# Shaping a nanobody against a glyoxalase superfamily protein

A phenylalanine on a β-strand is the most distinctive residue of this site, offering an aromatic ring on a surface rich in arginine and glutamate. It belongs to the target, a Glyoxalase/Bleomycin resistance protein/Dioxygenase superfamily protein from Actinomycetota, or possibly one domain of it.

Target sequence: MRVLGLDHIVLVSADPERLITWYREVLGLEPLRLEEWRRSEVPFASLRVSADTIIDVQRGERSGVNVDHVALVVDTDLDALAAEHGVPGPRDLFGARGIGRGIVLRDPDGTGVELRTYGARAR

Starting nanobody (VHH): QLQLVESGGGLVQAGGSMRLSCAASRNPNYYLEGWHRQAPGKQRELVAKIIFGGTDYADSVKGRFTISRDNTKNTVYLQMNSLKVEDTAVYYCAAVDQVTAKYYWGQGTQVTVSS

The predicted pose of the binder on its target:
């Protein structure tokens, strides 16, 4: 199995507006779905890092779990990997390049690790 | 298709308590998040949710409301104590469609707090 790239990280923030403003003003990242999130139409807003990568910002109280999960693009048979690790098989999931297929593993500290693939047209 | 069944609403005096429940049909494309509310003339707002590793509460309800989950019944509960007139609203159970990353809402249950 090869990891081909980082798709997204989900950050937990007590004040998503403040955090998103910082990324926009300091790093020039463009917010995605911010107005929809303000209207409670979507559960989180995002920041565009590149065509292939976003940062999701989920409102929550900060604790020992401030990264909800990390998502990585891989070149593997997700059905076989899910069976090997005893986790649910792949599902369609929202991501930086649109809908992909993914499974979720847990690392030894309990952090979610989403492994995902895109179809030939996903870019 | 996801089925969300909300229950437990009604009329209560200020200072009182009430418990809401939301039972969901099992569907791996959805994550049962928690509760939002909408008072008349106001935007829908988060009340309480369960996230990975913890819970999150609106500042206005912190210390008075408690969210919990029973994974065997795929149900979330909202225990509301020390209720205030300002808590009067329609309370909505919220699930997240993990494919679209958009909310899917229950029908809502009215909570009315009288002084």
């Amino acid at each position: 199995m090869r990891v081909l790239g980082l798709d997204h990280i989900v950050l937990v923030s007590a004040d998503p507006e403040r955090l998103i403003t910082w990324y926009r003003e300091v790093l020039g990242l463009e917010p995605l779905r911010l107005e929809e999130w303000r209207r409670s139409e979507v559960p989180f807003a995002s920041l565009r890092v590149s065509a292939d990568t976003i940062i999701d910002v989920q409102r929550g109280e900060r604790s020992g779990v401030n990264v909800d999960h990390v998502a990585l693009v891989v070149d593997t048979d997700l059905d076989a990997l899910a069976a090997e690790h005893g986790v649910p098989g792949p599902r369609d999931l929202f991501g930086a390049r649109g809908i992909g297929r993914g499974i979720v593993l847990r690392d030894p500290d309990g952090t979610g690790v989403e492994l995902r693939t895109y179809g030939a047209r996903a870019r | 298709q996801l089925q969300l069944v909300e229950s437990g609403g009604g009329l209560v005096q200020a200072g009182g308590s009430m418990r809401l429940s939301c039972a969901a049909s099992r569907n791996p494309n959805y994550y049962l998040e928690g509760w939002h509310r909408q008072a008349p003339g106001k935007q829908r707002e988060l009340v309480a949710k369960i996230i990975f590793g913890g819970t999150d509460y609106a500042d206005s309800v912190k210390g008075r409301f408690t969210i919990s989950r029973d994974n065997t019944k795929n149900t979330v509960y909202l225990q509301m104590n020390s209720l205030k007139v300002e808590d009067t609203a329609v309370y909505y159970c919220a699930a997240v469609d993990q494919v679209t990353a958009k909310y899917y809402w229950g029908q809502g249950t009215q909570v009315t707090v009288s002084s």

All structures and outcomes here are computed predictions, and real binding may differ. Numbering runs sequentially along each chain and follows no antibody scheme. Each variant is built on and compared with the working design, the best so far, which is initially the starting nanobody.

## P to D at position 28, A to F at position 101

The first variant changes P to D at position 28 in CDR1 and A to F at position 101 in CDR3, and ranks worse. Neither it nor the start can be placed reliably on the target, so contacts cannot explain the effect of the added charge and ring.

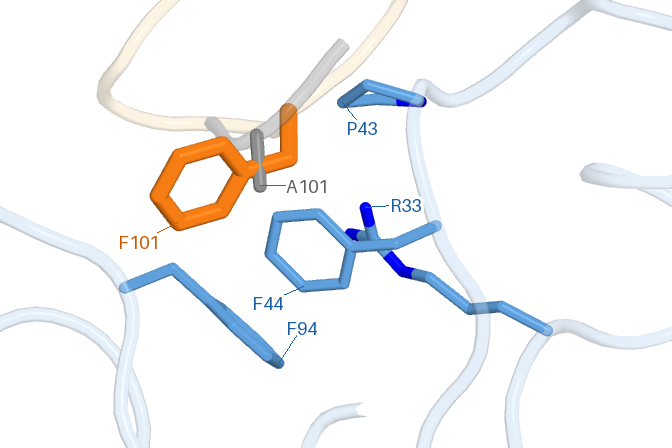
Binder A to F at position 101, with the old side chain gray, the new one orange, and target R33, P43, F44 and F94 blue. Each close-up shows one of several predicted models, with close polar atoms joined by dashes; the text follows the consensus of the predictions, so the two can differ.

## V to A at position 99, Y to W at position 103

Within CDR3, V to A at position 99 plus Y to W at position 103 is predicted to impair binding. One side chain shrinks and the other grows, but the binding mode remains uncertain.

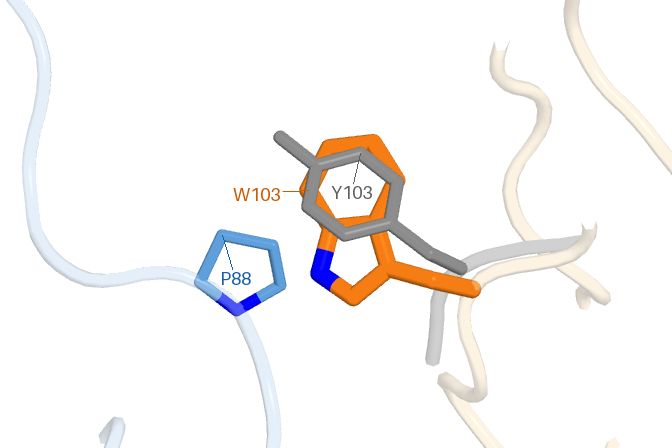
Binder Y to W at position 103 near target P88, with the old binder overlaid on the new pose.

## I to W at position 51, V to Y at position 96

Combining I to W at position 51 in CDR2 with V to Y at position 96 in CDR3 also ranks worse. Large aromatics replace branched aliphatic residues without yielding a dependable interface.

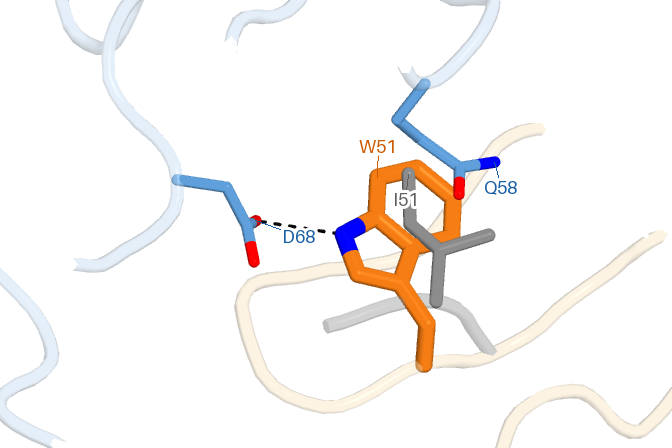
Binder I to W at position 51 near target Q58 and D68, with the old binder overlaid on the new pose.

## F to Y at position 52, Y to N at position 103

Together, F to Y at position 52 and Y to N at position 103 are predicted to destabilize the complex. CDR2 gains a hydroxyl and CDR3 loses a ring, but their target partners are unresolved.

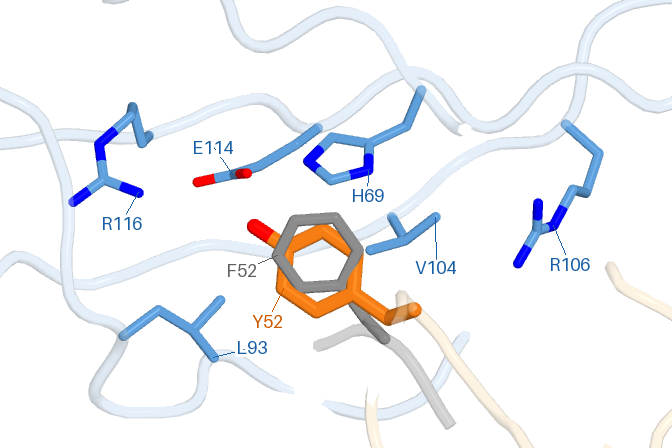
Binder F to Y at position 52 among target H69, L93, V104 and R106, with the old binder overlaid on the new pose.

## Q to L at position 98, A to E at position 101

A worse ranking follows from Q to L at position 98 with A to E at position 101. These give CDR3 a hydrophobic side chain and a negative charge, with no trustworthy contacts to explain the result.

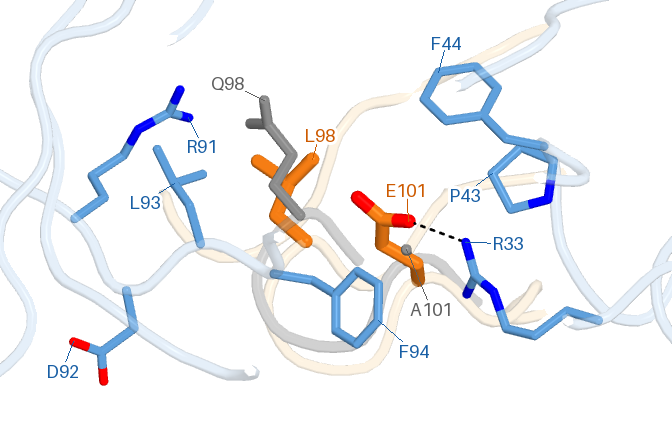
The substitutions at binder positions 98 and 101, with target R33, F44, L93 and F94.

## P to Q at position 28, E to Y at position 33

In CDR1, P to Q at position 28 with E to Y at position 33 is predicted to impair binding. The loop loses a rigid proline and a charge, and docking stays ambiguous. The start remains the working design.

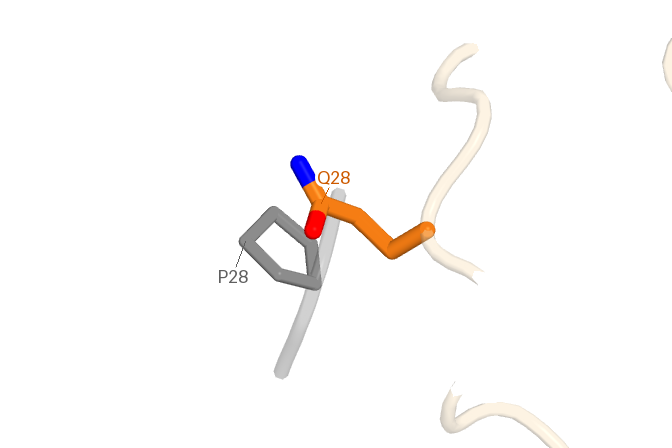
Binder P to Q at position 28, with the old binder overlaid on the new pose and no target residue nearby.

## V to A at position 99

Alone, V to A at position 99 ranks far better and becomes the working design. A credible binding mode emerges, in which this CDR3 alanine rests against target D92 and I99 while its backbone hydrogen bonds to that of target F94.

Backbone pairing requires close approach, which a methyl group plausibly allows where branched valine does not. The same alanine ranks worse when accompanied by W103, suggesting that the tryptophan cancels its benefit.

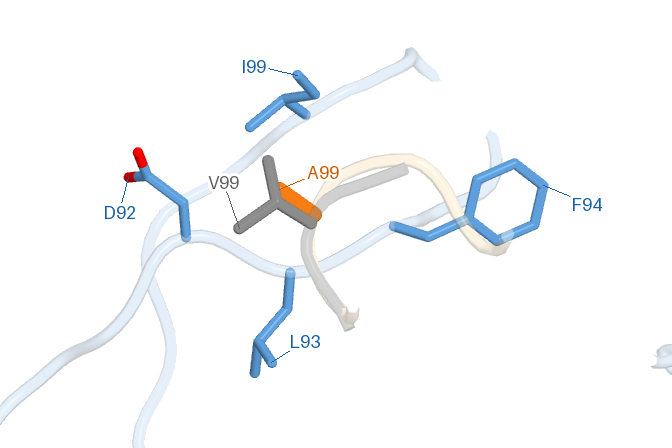
Binder V to A at position 99, with target D92, L93, F94 and I99.

## T to H at position 55

Changing T to H at position 55 in CDR2 leaves the ranking essentially level. Both residues only graze target E61, so the imidazole apparently adds little. Threonine stays.

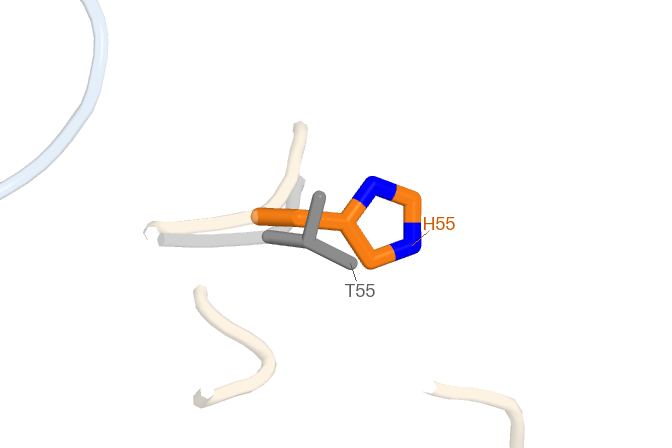
Binder T to H at position 55, with no target residue close enough to draw.

## G to S at position 53

Predicted binding is about the same after G to S at position 53 in CDR2. Glycine lies at the fringe of target S63 and V65, whereas serine sits against V65. A small side chain seems tolerated, but it is not carried forward.

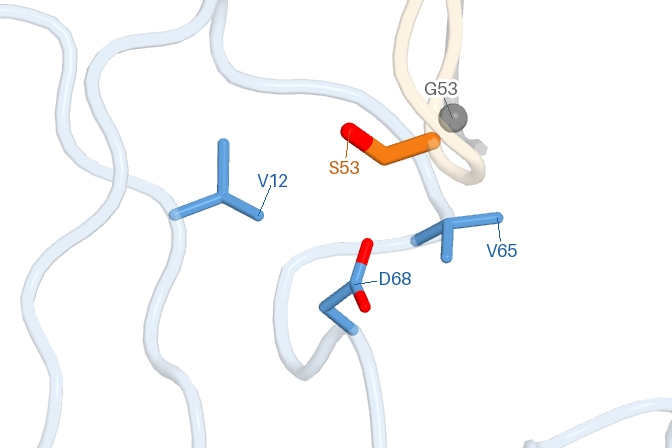
Binder G to S at position 53, with target V12, V65 and D68.

## Q to L at position 98, K to R at position 102

The CDR3 pair Q to L at position 98 and K to R at position 102 is predicted to stabilize the complex, and both join the working design. Leucine preserves glutamine's backbone hydrogen bond with target F94 and adds hydrophobic contact with target L93. Where lysine only brushes target E41, V42 and P43, arginine forms a salt bridge with E41 and lies against V42.

Arginine's long reach and broad charged group may suit this loop, although it also approaches the positive charge of target R33. Either substitution, or both, could account for the gain.

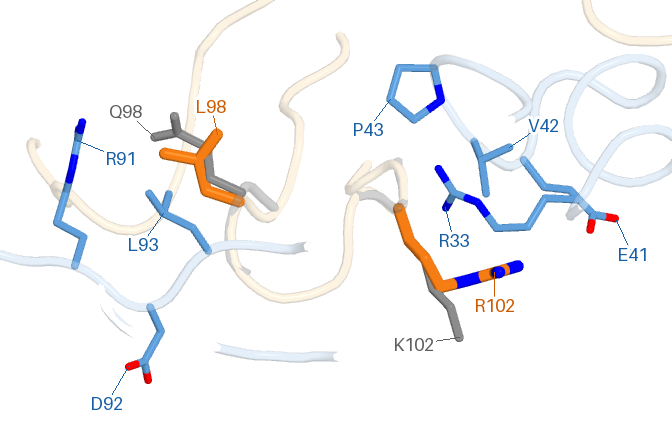
The substitutions at binder positions 98 and 102, with target R33, E41, V42 and L93.

## E to A at position 33, Y to V at position 103

With E to A at position 33 in CDR1 and Y to V at position 103 in CDR3, the variant ranks far worse. It no longer docks reliably. In the working design, binder Y103 stretches along target S40 to P43 and pairs its backbone with that of E41, while binder E33 scarcely reaches P43. Valine probably cannot cover this loop as a ring does, but the two substitutions are confounded.

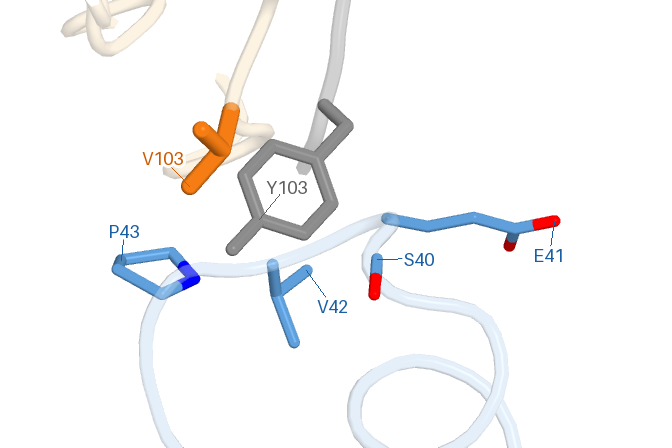
Binder Y to V at position 103, with target S40, E41, V42 and P43.

## G to F at position 53, D to P at position 56

In CDR2, G to F at position 53 with D to P at position 56 is predicted to impair binding. Phenylalanine presses against target V65 and D68, which glycine only skims, and binder L46 gains contact with target R59. Proline keeps aspartate's contact with target G60 but loses its packing and salt bridge with R59. That loss, or strain from restricting the backbone at either position, may outweigh the added contacts.

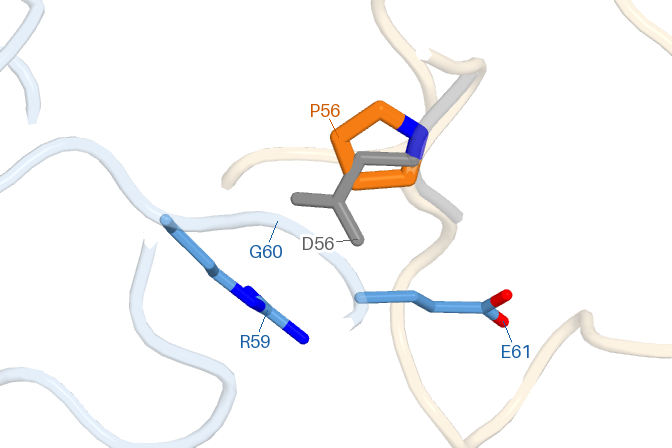
Binder D to P at position 56, with target R59, G60 and E61.

## E to Q at position 33

The single substitution E to Q at position 33 is predicted to destabilize the complex greatly. The binding mode becomes uncertain, although the amide is nearly the size of the acid. Glutamate's marginal contact with target P43 does not explain this; its charge might instead help organize the binder's own loops. Losing that charge could also underlie the earlier result with alanine here.

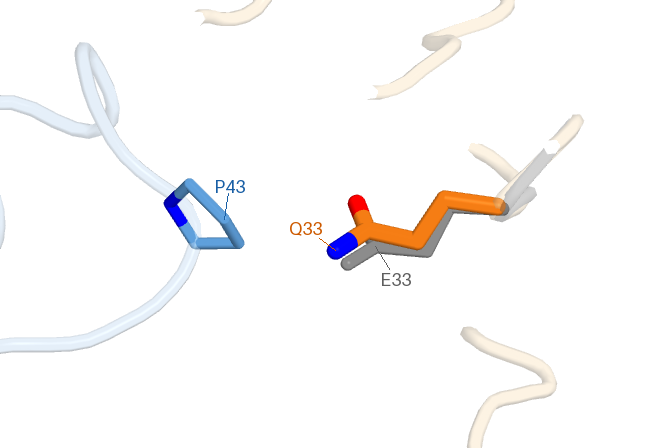
Binder E to Q at position 33 near target P43, with the variant overlaid on the earlier design's pose.

## F to L at position 52

Substituting F to L at position 52 in CDR2 makes no appreciable difference to the ranking. Both side chains meet target V65, while leucine exchanges target R106 for D68, and binder P28 gains a backbone hydrogen bond to target R91. Hydrophobic character may matter more here than aromaticity. The working design keeps phenylalanine.

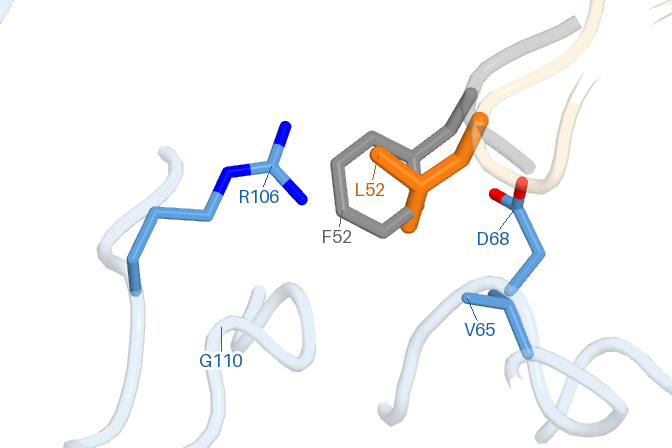
Binder F to L at position 52, with target V65, D68, R106 and G110.

## K to D at position 49, G to N at position 53

The CDR2 variant carrying K to D at position 49 and G to N at position 53 ranks worse. Lysine donates a hydrogen bond to the backbone of target R59, whereas the shorter aspartate lacks a side-chain donor and finds no lasting contact. Asparagine merely grazes target D68.

Elsewhere, binder Y57 loses its backbone hydrogen bond to target R59, and binder T100 gains one to target R33. Poorer anchoring at R59 is a reasonable inference, though neither substitution is tested alone.

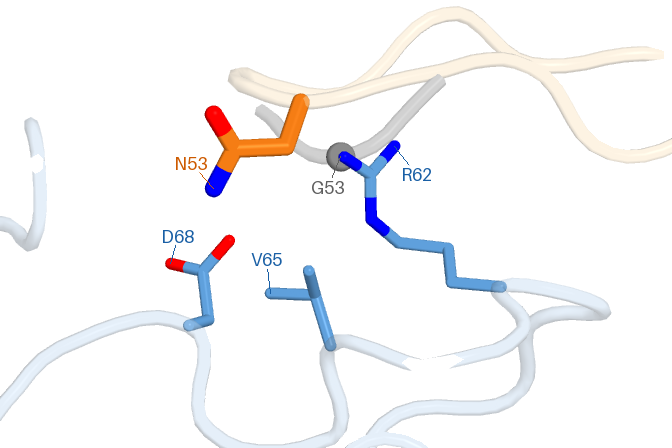
Binder G to N at position 53, with target R62, V65 and D68.

## A to Y at position 101, Y to N at position 103

Pairing A to Y at position 101 with Y to N at position 103 is predicted to impair binding severely. No reliable placement survives. Beforehand, binder A101 nestles against target F44 and F94 with a backbone hydrogen bond to target R33, and binder Y103 covers target S40 to P43. Crowding at the first CDR3 position and lost coverage at the second are both plausible causes.

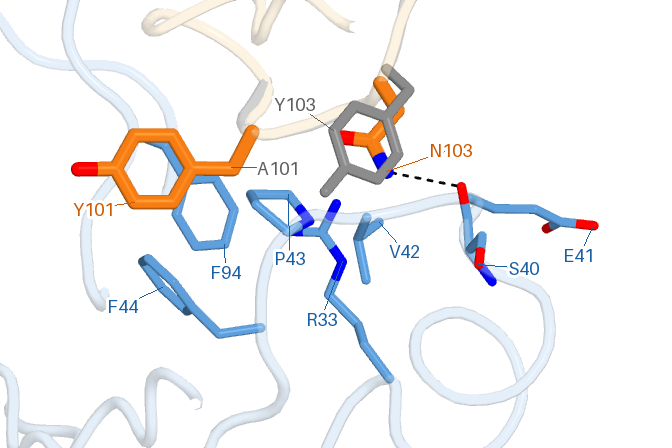
The substitutions at binder positions 101 and 103, with target R33, S40 to F44, and F94.

## I to L at position 51, A to F at position 101

A far worse ranking results from I to L at position 51 in CDR2 with A to F at position 101 in CDR3. Leucine retains isoleucine's contact with target Q58. Phenylalanine keeps alanine's contacts with target R33, F44 and F94 and adds P43. Again, binder Y57 loses its backbone hydrogen bond to target R59 as binder T100 gains one to target R33.

These modest shifts do not explain so large a decline. Every variant that enlarges position 101 ranks worse, which hints at limited room, but each carries a second substitution.

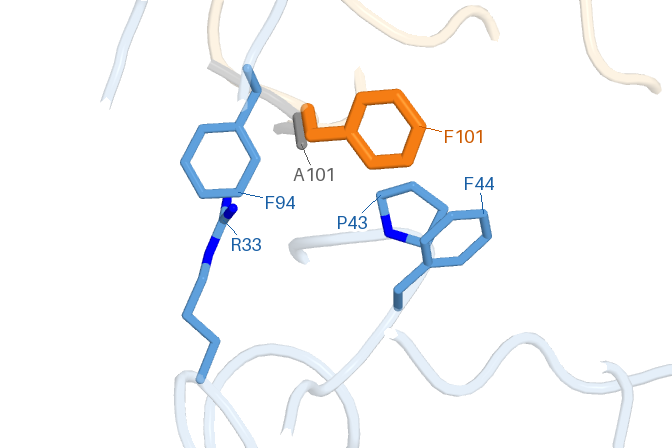
Binder A to F at position 101, with target R33, P43, F44 and F94.

## D to Y at position 56, T to I at position 100

Introducing D to Y at position 56 in CDR2 and T to I at position 100 in CDR3 is predicted to improve binding, and both are kept. Tyrosine replaces the salt bridge to target R59 with a hydrogen bond, still lies against R59 and G60, and removes a negative charge near target E61. Isoleucine makes hydrophobic contact with target I99, where threonine only brushes target R33 and F94. Binder I51 also gains contact with target V12.

Less repulsion and better packing may both contribute. The backbone hydrogen bond from binder Y57 to target R59 disappears here too, so it appears dispensable.

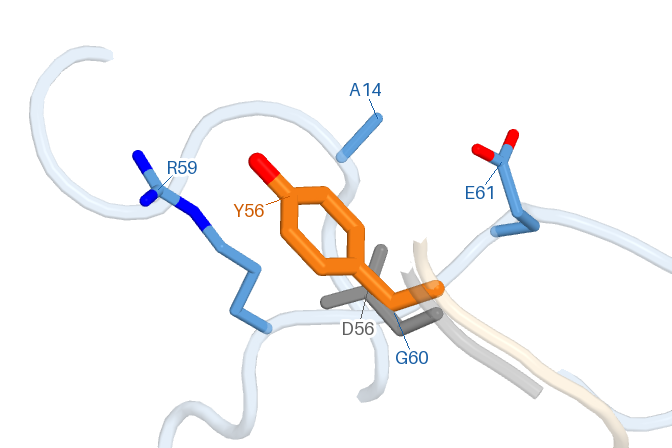
Binder D to Y at position 56, with target A14, R59, G60 and E61.

## The resulting design and the target's preferences

The best design overall carries Y56, L98, A99, I100 and R102. It ranks far better than the start, and its interface is predicted with moderate confidence.

Final sequence: QLQLVESGGGLVQAGGSMRLSCAASRNPNYYLEGWHRQAPGKQRELVAKIIFGGTYYADSVKGRFTISRDNTKNTVYLQMNSLKVEDTAVYYCAAVDLAIARYYWGQGTQVTVSS

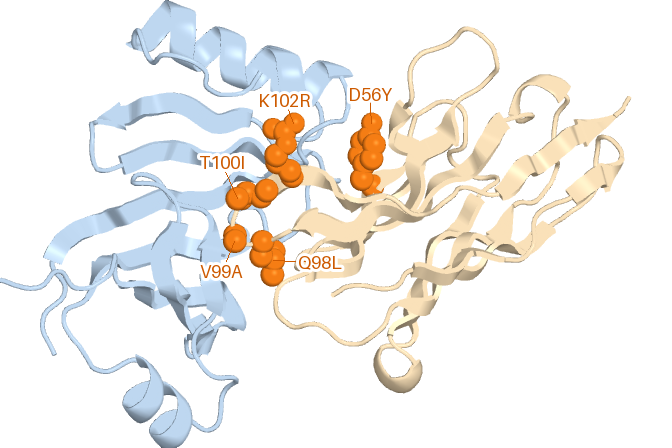
The whole final complex, with the target pale blue, the binder pale orange and side chains that differ from the start as orange spheres.

The predictions favor a CDR3 that pairs its backbone with target F94 and E41. Small alanine at binder position 99 has the clearest support. Flanking hydrophobic residues at 98 and 100 meet target L93 and I99, and arginine at 102 complements target E41, although these gains come from paired substitutions. Alanine at binder position 101 fits against target F44 and F94, and tyrosine at 103 covers target S40 to P43.

In CDR2, the predictions favor lysine at 49 and tyrosine at 56 as hydrogen-bonding partners for target R59, with hydrophobic residues at 51 and 52 facing target V12 and V65. Position 53 accepts glycine or serine. From the framework, binder R44 makes a backbone hydrogen bond to target S40, and binder K62 forms a salt bridge with target E61.

The changes most clearly disfavored in the binder are valine at 99, tryptophan at 103 and neutralizing E33, despite its slight contact. With less certainty, the predictions also argue against enlarging 101, shrinking 103, and placing aspartate at 49 or proline at 56.